User: The target is UPF0178 protein IME96_06635, from Pseudomonadota bacterium.

Target sequence: MESSEIGGDAKSQTEAAPRLFIDADGFPNIDLSLEIAKNNHIDVVLVGNYTQNLSRFEGRQGVEIMEVAEGSDAADFSIISAVKKGDMLLTGDIGLASVVLAAGVKVLDSRGNEYRAETIDYRLHKRHEGKKRRRGGGRTKGPRKLTSDDIEKFENKLNRLIDMASPSTSSG

Starting minibinder sequence: QRRRLSLSEAVIEAIAVRFLLRLFLRYAREYRRAKRSGSPSAERILREIERIYDFFMKYFPDDKQAKYFKYRYEAVKRE

Predicted structure:
């Protein structure tokens, strides 16, 4: 039986309901993510600036829009400041992911790959390969287009992540 | 009881610490500009810097960059 007792801090250990944060800058299929969250009764915090057309999600049940100033750091700062242990984050930014992992946040990218220590070297290797190919006149381009398999994997992984994050809803 | 970090966990921490320090240093430069110009935004920027610093010290207090981070934060508070 593992002990999870941590001395000294009573407030930060409270069992707040987990939330799904979405870093809207460049994250695809936001509508799908919102549908999955709704079906699983998870509140969403959608973080982005005015250029990302977030107003189309206003009024959606269970969706909070956190509008931030334009600029790459504003969304990052807002997410870091708002997340709590047990929350989840959707982002493609390895730097942001690495930070919030320390706070006990689970992080998934748009292809359904969870950010974990075991996979960090693979992600760094992919960037290094891209640099070598550009140097040699290679065919390196932006991220490849999402396939239906990528989207299906993302769906499955997000549902599993949410299910694992929720204490049994029937445990009431 | 603090446990030793695995190699992969150490890499994750290094990335996170670098990210936080970059964010802090950028906001520190913005604060200095706002302070010199008398901009009302200086107070808001300082609060943002404080939040970044507090996050760092909460989760990475034993990192080798912690002394440097603290030194830079104290300098920002003095201008």
């Amino acid at each position: 039986m593992e002990s999870s007792e941590i001395g000294g801090d009573a407030k930060s250990q409270t069992e707040a309901a987990p939330r799904l944060f979405i870093d809207a800058d460049g994250f695809p299929n936001i509508d799908l993510s919102l549908e999955i969250a709704k079906n699983n009764h998870i509140d969403v915090v959608l973080v982005g600036n005015y250029t990302q057309n977030l107003s189309r999600f206003e009024g959606r049940q269970g969706v909070e829009i956190m509008e931030v100033a334009e600029g790459s750091d504003a969304a990052d700062f807002s997410i870091i400041s708002a997340v709590k242990k047990g929350d989840m984050l959707l982002t493609g930014d390895i730097g942001l992911a690495s930070v919030v992992l320390a706070a006990g946040v689970k992080v998934l990218d748009s292809r359904g790959n969870e950010y974990r220590a075991e996979t960090i070297d693979y992600r760094l290797h992919k960037r290094h390969e891209g640099k070598k190919r550009r140097r040699g006149g290679g065919r390196t381009k932006g991220p490849r287009k999402l396939t239906s398999d990528d989207i299906e994997k993302f769906e499955n992984k997000l549902n599993r992540l949410i299910d694992m994050a929720s204490p049994s809803t029937s445990s009431g | 009881q603090r446990r030793r970090l695995s190699l992969s966990e150490a890499v994750i921490e290094a990335i996170a610490v670098r990210f936080l320090l970059r964010l802090f240093l950028r906001y520190a430069r913005e604060y200095r500009r706002a302070k010199r110009s008398g901009s009302p935004s200086a107070e808001r920027i300082l609060r943002e810097i404080e939040r970044i610093y507090d996050f760092f010290m909460k989760y990475f207090p034993d990192d080798k960059q912690a002394k440097y981070f603290k030194y830079r934060y104290e300098a920002v508070k003095r201008e």

Advisor: All the structures and effects discussed here are computed predictions of the binding interface, not measurements.

User: What does the binder mutation K58Q do?

Advisor: The modelled interaction stays about the same. Neither lysine nor glutamine at this spot in the binder's second helix keeps a lasting contact with the target. The starting design remains the current lead.

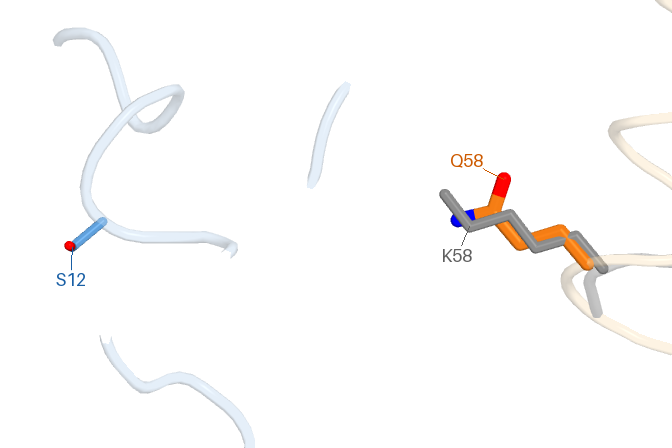
K58Q near the target's Ser12, with the old side chain gray, the new one orange and target residues blue. Throughout, dashed lines are the polar contacts of just the one model drawn; the text follows the consensus of the predictions, so the two can differ.

User: How about F19E/F55Y/Y59W?

Advisor: That brings a large predicted loss, and the variant cannot be placed reliably on the target. In the lead, the binder's Phe19, on the first helix, rests against the target's Asp76, Gly95, Leu96 and Val99. On the second helix, Phe55 meets the target's Ile80, Val99 and Ala103, and Tyr59 covers Ala102 and Ala103. A glutamate seems ill suited to this mostly nonpolar surface, especially beside an aspartate, but the three mutations cannot be separated.

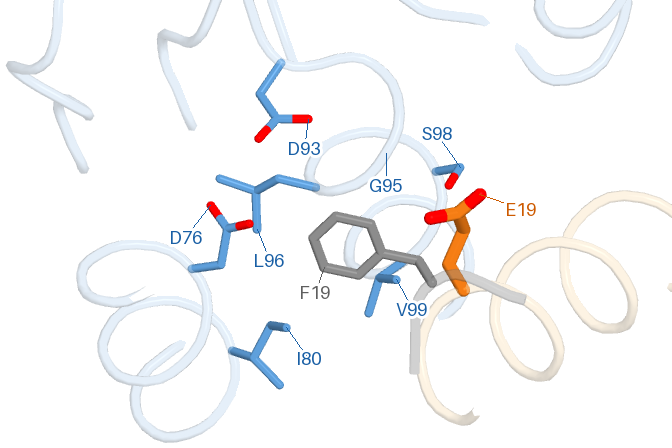
F19E with target residues including Asp76, Gly95, Leu96 and Val99.

User: And I15Y?

Advisor: It is predicted to weaken binding greatly. The binder's Ile15, in the first helix, sits against the target's Ser98 and Ile120, whereas tyrosine meets Leu124 instead. The binder's Ile12 also loses the target's Ile120, and Ser8 loses its hydrogen bond to the backbone of the target's Ala117. The bulky ring probably unsettles this stretch of helix.

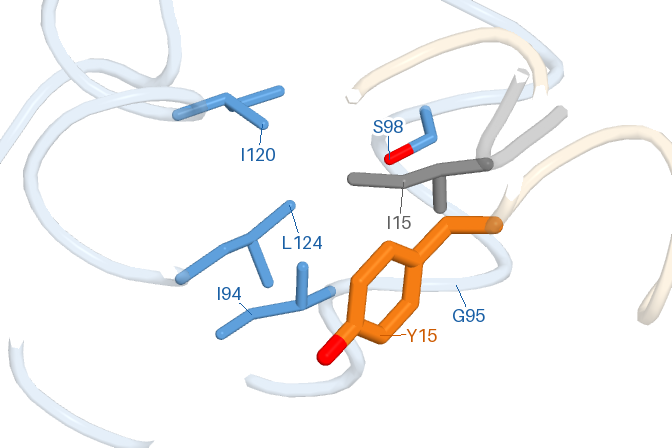
I15Y with the target's Ser98, Ile120 and Leu124.

User: What happens with R26H?

Advisor: The predicted effect is roughly neutral. Histidine still lies against the target's Asp73 but lacks the salt bridge that the binder's Arg26 makes with it. That bridge appears dispensable, perhaps because the binder's Arg22 also pairs with Asp73. The lead keeps arginine.

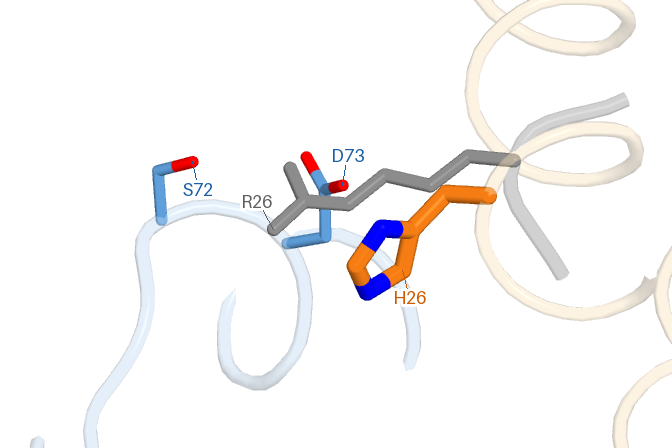
R26H beside the target's Ser72 and Asp73.

User: What about I15K/L20R/F55M?

Advisor: The modelled interaction gets much weaker, and no dependable binding arrangement emerges. The binder's Ile15 and Leu20, the latter normally against the target's Val99, both turn positively charged, while position 55 loses its ring. Burying charges against nonpolar residues is usually costly, though this variant cannot show which mutation matters most.

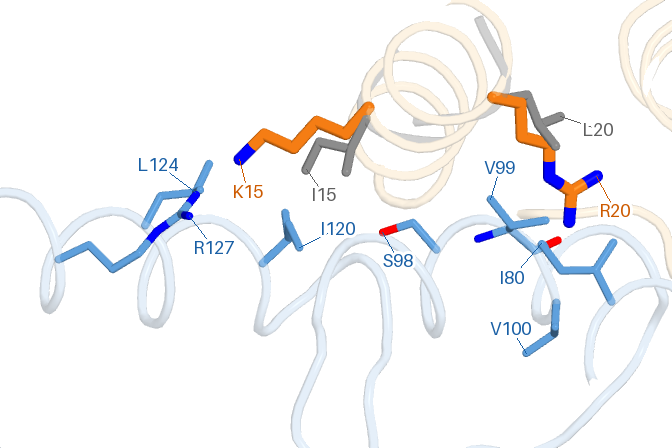
I15K/L20R, with the variant laid onto the earlier design's pose, near the target's Ser98, Val99 and Ile120.

User: What does I15K do alone?

Advisor: By itself it is predicted to diminish binding sharply. Where isoleucine fits against the target's Ser98 and Ile120, lysine only grazes Ile94 and Ser98. A flexible, charged side chain seems a poor substitute for a compact hydrophobic one, and this could account for much of the previous variant's loss.

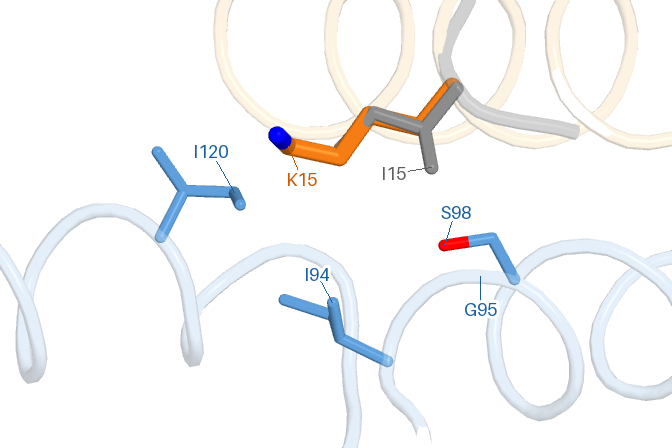
I15K with the target's Ile94, Ser98 and Ile120.

User: How does E9Q fare?

Advisor: Predicted binding is essentially unchanged. Glutamate and glutamine at binder position 9 both just brush the target's Ala117, so the charge seems to matter little. The mutation is not kept.

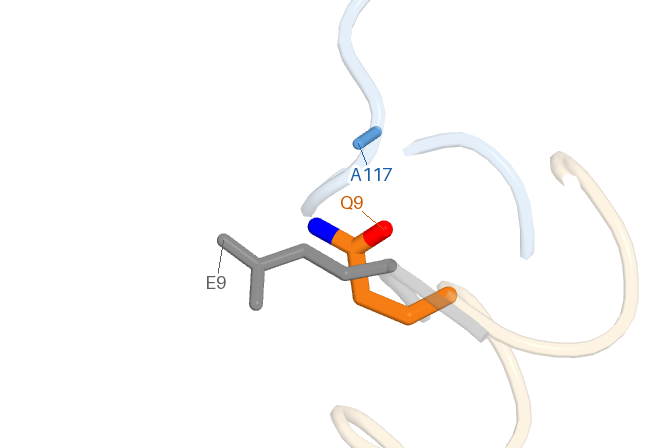
E9Q next to the target's Ala117.

User: And S8I/A16W/Y59W?

Advisor: The predicted effect is strongly negative, with no trustworthy placement of the binder. Isoleucine lacks the hydroxyl that lets the binder's Ser8 hydrogen-bond to the target's Ala117. Tryptophan at binder position 16 may be too big where alanine sits close to the target's Ser98 and Val99, and position 59 also grows bulkier. Any of these could contribute.

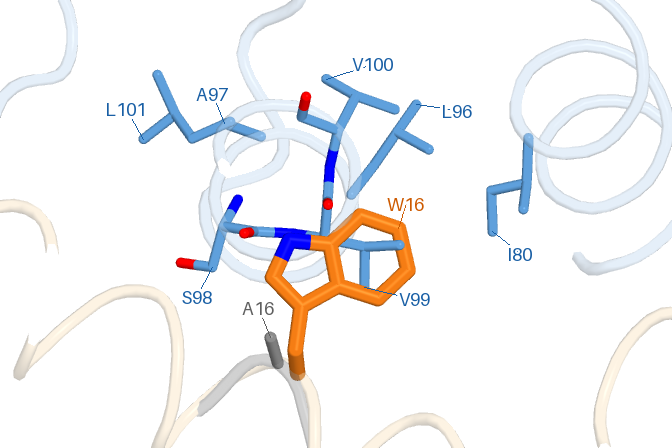
A16W, with the variant laid onto the earlier design's pose, among target residues including Ser98 and Val99.

User: What comes of I15F/R26W/E48P?

Advisor: A large predicted loss. Like tyrosine, phenylalanine at binder position 15 trades the target's Ser98 and Ile120 for Leu124. Trp26 loses the salt bridge and hardly reaches the target's Asp73. Pro48 keeps glutamate's contact with the target's Phe77, but proline may strain the second helix. The binder's Leu23 picks up the target's Asp76, which evidently does not compensate.

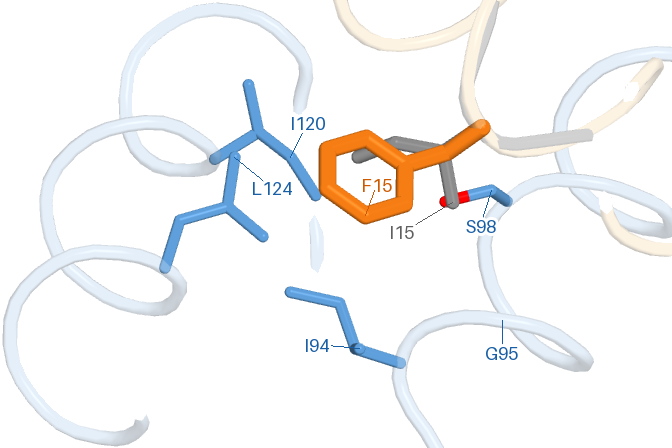
I15F with the target's Ser98, Ile120 and Leu124.

User: What is the effect of F19Y?

Advisor: It is predicted to weaken binding. The binder's Tyr19 hydrogen-bonds to the target's Asp76, keeps Gly95 and Val99, and gains Ile80, but loses Leu96. The binder's Leu20 and Ile52 also reach the target's Ile80, and Arg51 reaches Ser81. These gains leave the loss unexplained, though burying a hydroxyl may cost more than its hydrogen bond returns.

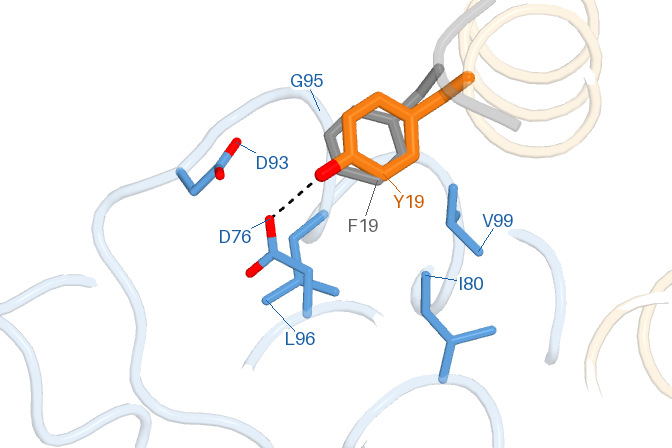
F19Y with the target's Asp76, Ile80, Leu96 and Val99.

User: How about I15R/R22Q/K58L?

Advisor: Here the modelled interaction gets far weaker. The binder's Arg15 only skims the target's Ile94, Ser98 and Leu124. Gln22 gives up the salt bridge to the target's Asp73, and Arg26 no longer nestles against that residue. Position 58 still has no stable contact. A charge at 15 is a plausible cause, given the lysine result, but the lost bridge may add to it.

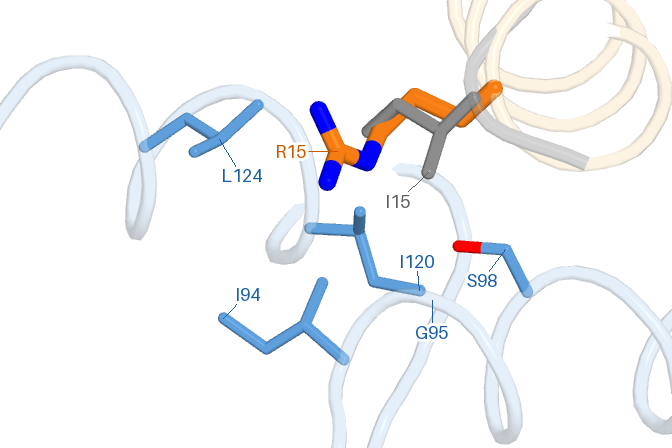
I15R with the target's Ile94, Ser98 and Leu124.

User: What does L7R do?

Advisor: It gives a predicted gain and becomes the current lead. Neither leucine nor arginine at this first-helix position holds a steady contact with the target, although the binder's Leu20 now meets the target's Ile80. The contacts don't readily explain the gain. Arginine may suit an exposed position better, or be attracted to acidic target residues at a distance.

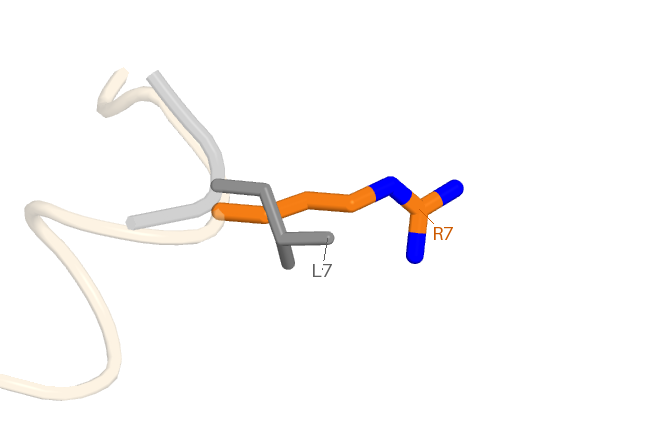
L7R, with no target residue close enough to be drawn.

User: On that lead, what about L23K/R26G/E48V?

Advisor: This variant is predicted to diminish binding greatly. The binder's Leu23 lies against the target's Asp73 and Phe77; lysine forms salt bridges with Asp73 and Asp76 but lets go of Phe77. Gly26 loses Asp73 altogether and may loosen the helix. Val48 retains Phe77, while the binder's Leu20 loses the target's Ile80. The new charge pairs apparently cannot offset the combined losses.

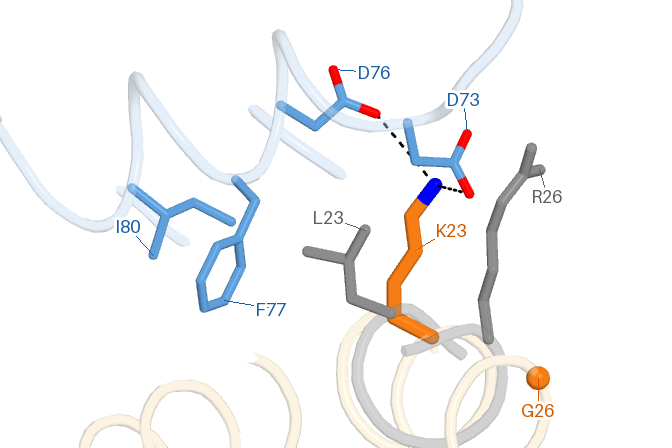
L23K/R26G with the target's Asp73, Asp76, Phe77 and Ile80.

User: And S8Y/I15Y/Y59V?

Advisor: The predicted effect is heavily negative. The binder's Tyr8 loses serine's hydrogen bond and only brushes the target's Ala117 and Glu118. In this lead, Ile15 touches the target's Ser98 and Leu124; tyrosine keeps Leu124, meets Gly95 and hydrogen-bonds to Arg127. However, it loses Ser98, as does the binder's Ala16. Val59 still covers the target's Ala102 and Ala103, so the trouble more likely lies in the first helix.

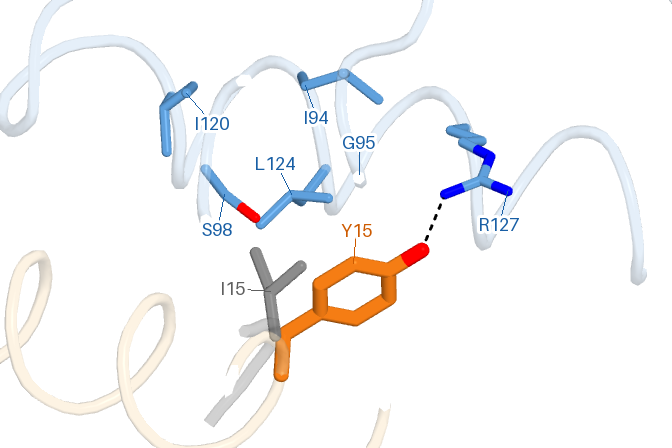
I15Y with the target's Gly95, Ser98, Leu124 and Arg127.

User: What happens with I15V?

Advisor: The modelled interaction gets weaker. Valine holds on to the target's Ser98 but not Leu124. It is branched and hydrophobic like isoleucine, but one carbon smaller, and probably falls short of filling the space.

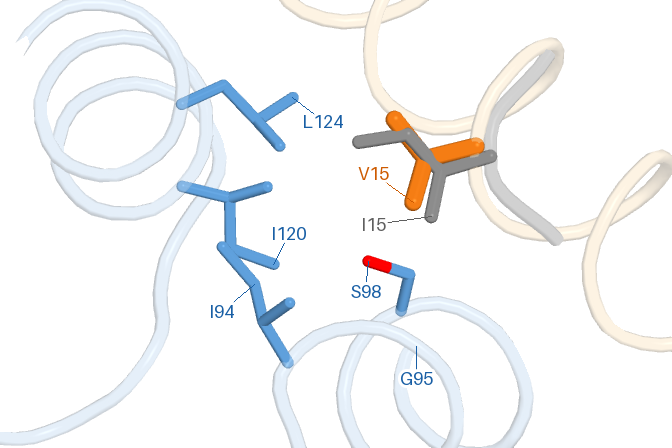
I15V with the target's Ser98, Ile120 and Leu124.

User: And I15Y alone, on the lead with Arg7?

Advisor: It produces a large predicted loss. Isoleucine's contacts with the target's Ser98 and Leu124 give way to glancing ones with Ile94, Gly95, Ser98 and Arg127. Tyrosine does poorly in both backgrounds, which suggests that the ring does not fit.

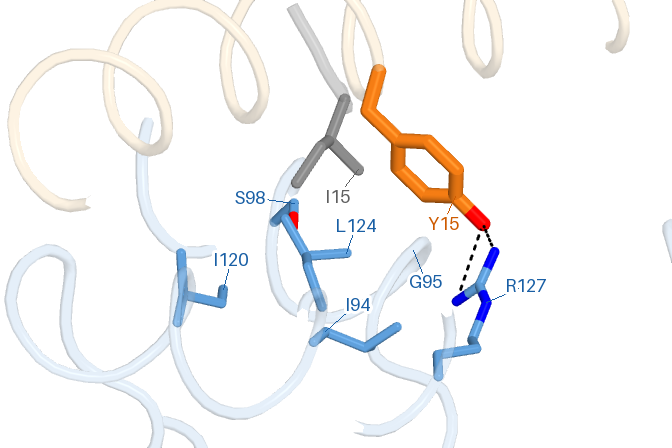
I15Y with the target's Ile94, Gly95, Ser98 and Arg127.

User: What does I12Q/A16G/R51E do?

Advisor: It is predicted to strengthen binding and becomes the current lead. The binder's Gln12 keeps isoleucine's contacts with the target's Ser98, Ala117 and Ile120, and adds Leu101. Gly16 touches the target's Gly95, Ser98 and Val99 only lightly, looser contact than alanine makes with the latter two. Glu51 stays against the target's Phe77 and gains a hydrogen bond to Ser81, while the binder's Arg26 lies less closely against the target's Asp73. Glutamine's reach and the new hydrogen bond may both help, but no mutation can be credited individually.

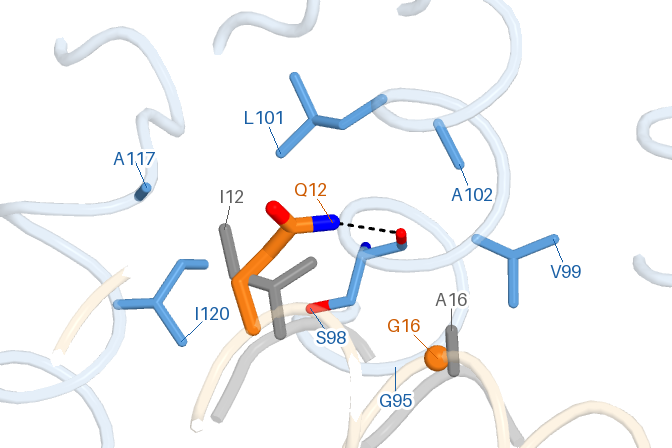
I12Q/A16G with the target's Ser98, Val99, Leu101, Ala117 and Ile120.

User: Which design is best overall?

Advisor: The one carrying L7R/I12Q/A16G/R51E, which is predicted to bind far better than the start. Its interface is modelled with confidence, and in it the binder's Arg7 forms a salt bridge with the target's Asp121.

Final sequence: QRRRLSRSEAVQEAIGVRFLLRLFLRYAREYRRAKRSGSPSAERILREIEEIYDFFMKYFPDDKQAKYFKYRYEAVKRE

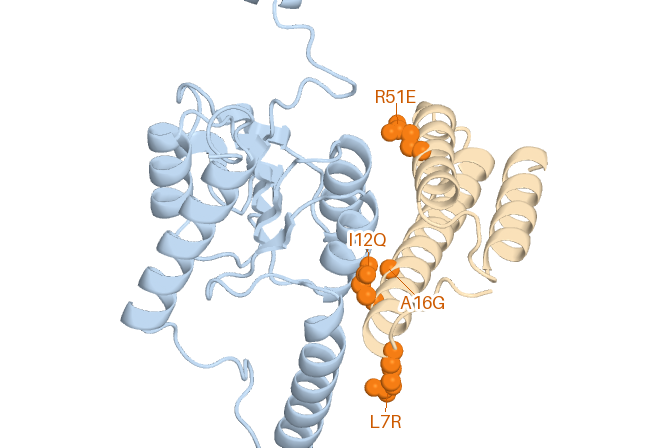
The final complex, with the target pale blue, the binder pale orange and side chains that differ from the start as orange spheres.

User: So what does this target want from a binder?

Advisor: The predictions favor a hydrophobic core of binder residues. Isoleucine suits position 15, against the target's Ser98 and Leu124, and phenylalanine suits position 19, over Gly95, Leu96 and Val99. The binder's Leu20, Leu23, Ile52, Phe55 and Tyr59 extend that core across the target's Phe77, Ile80, Val99, Ala102 and Ala103, though none is tested alone.

Around it, the predictions favor arginine at binder position 7 and, as a set, glutamine at 12, glycine at 16 and glutamate at 51. Binder positions 9, 26 and 58 tolerate the single mutations tried.

They argue against rings, positive charges or a shorter side chain at 15, and against a hydroxyl on the ring at 19. Bulky residues at 8 and 16 also look risky, although that evidence comes only from combined mutations.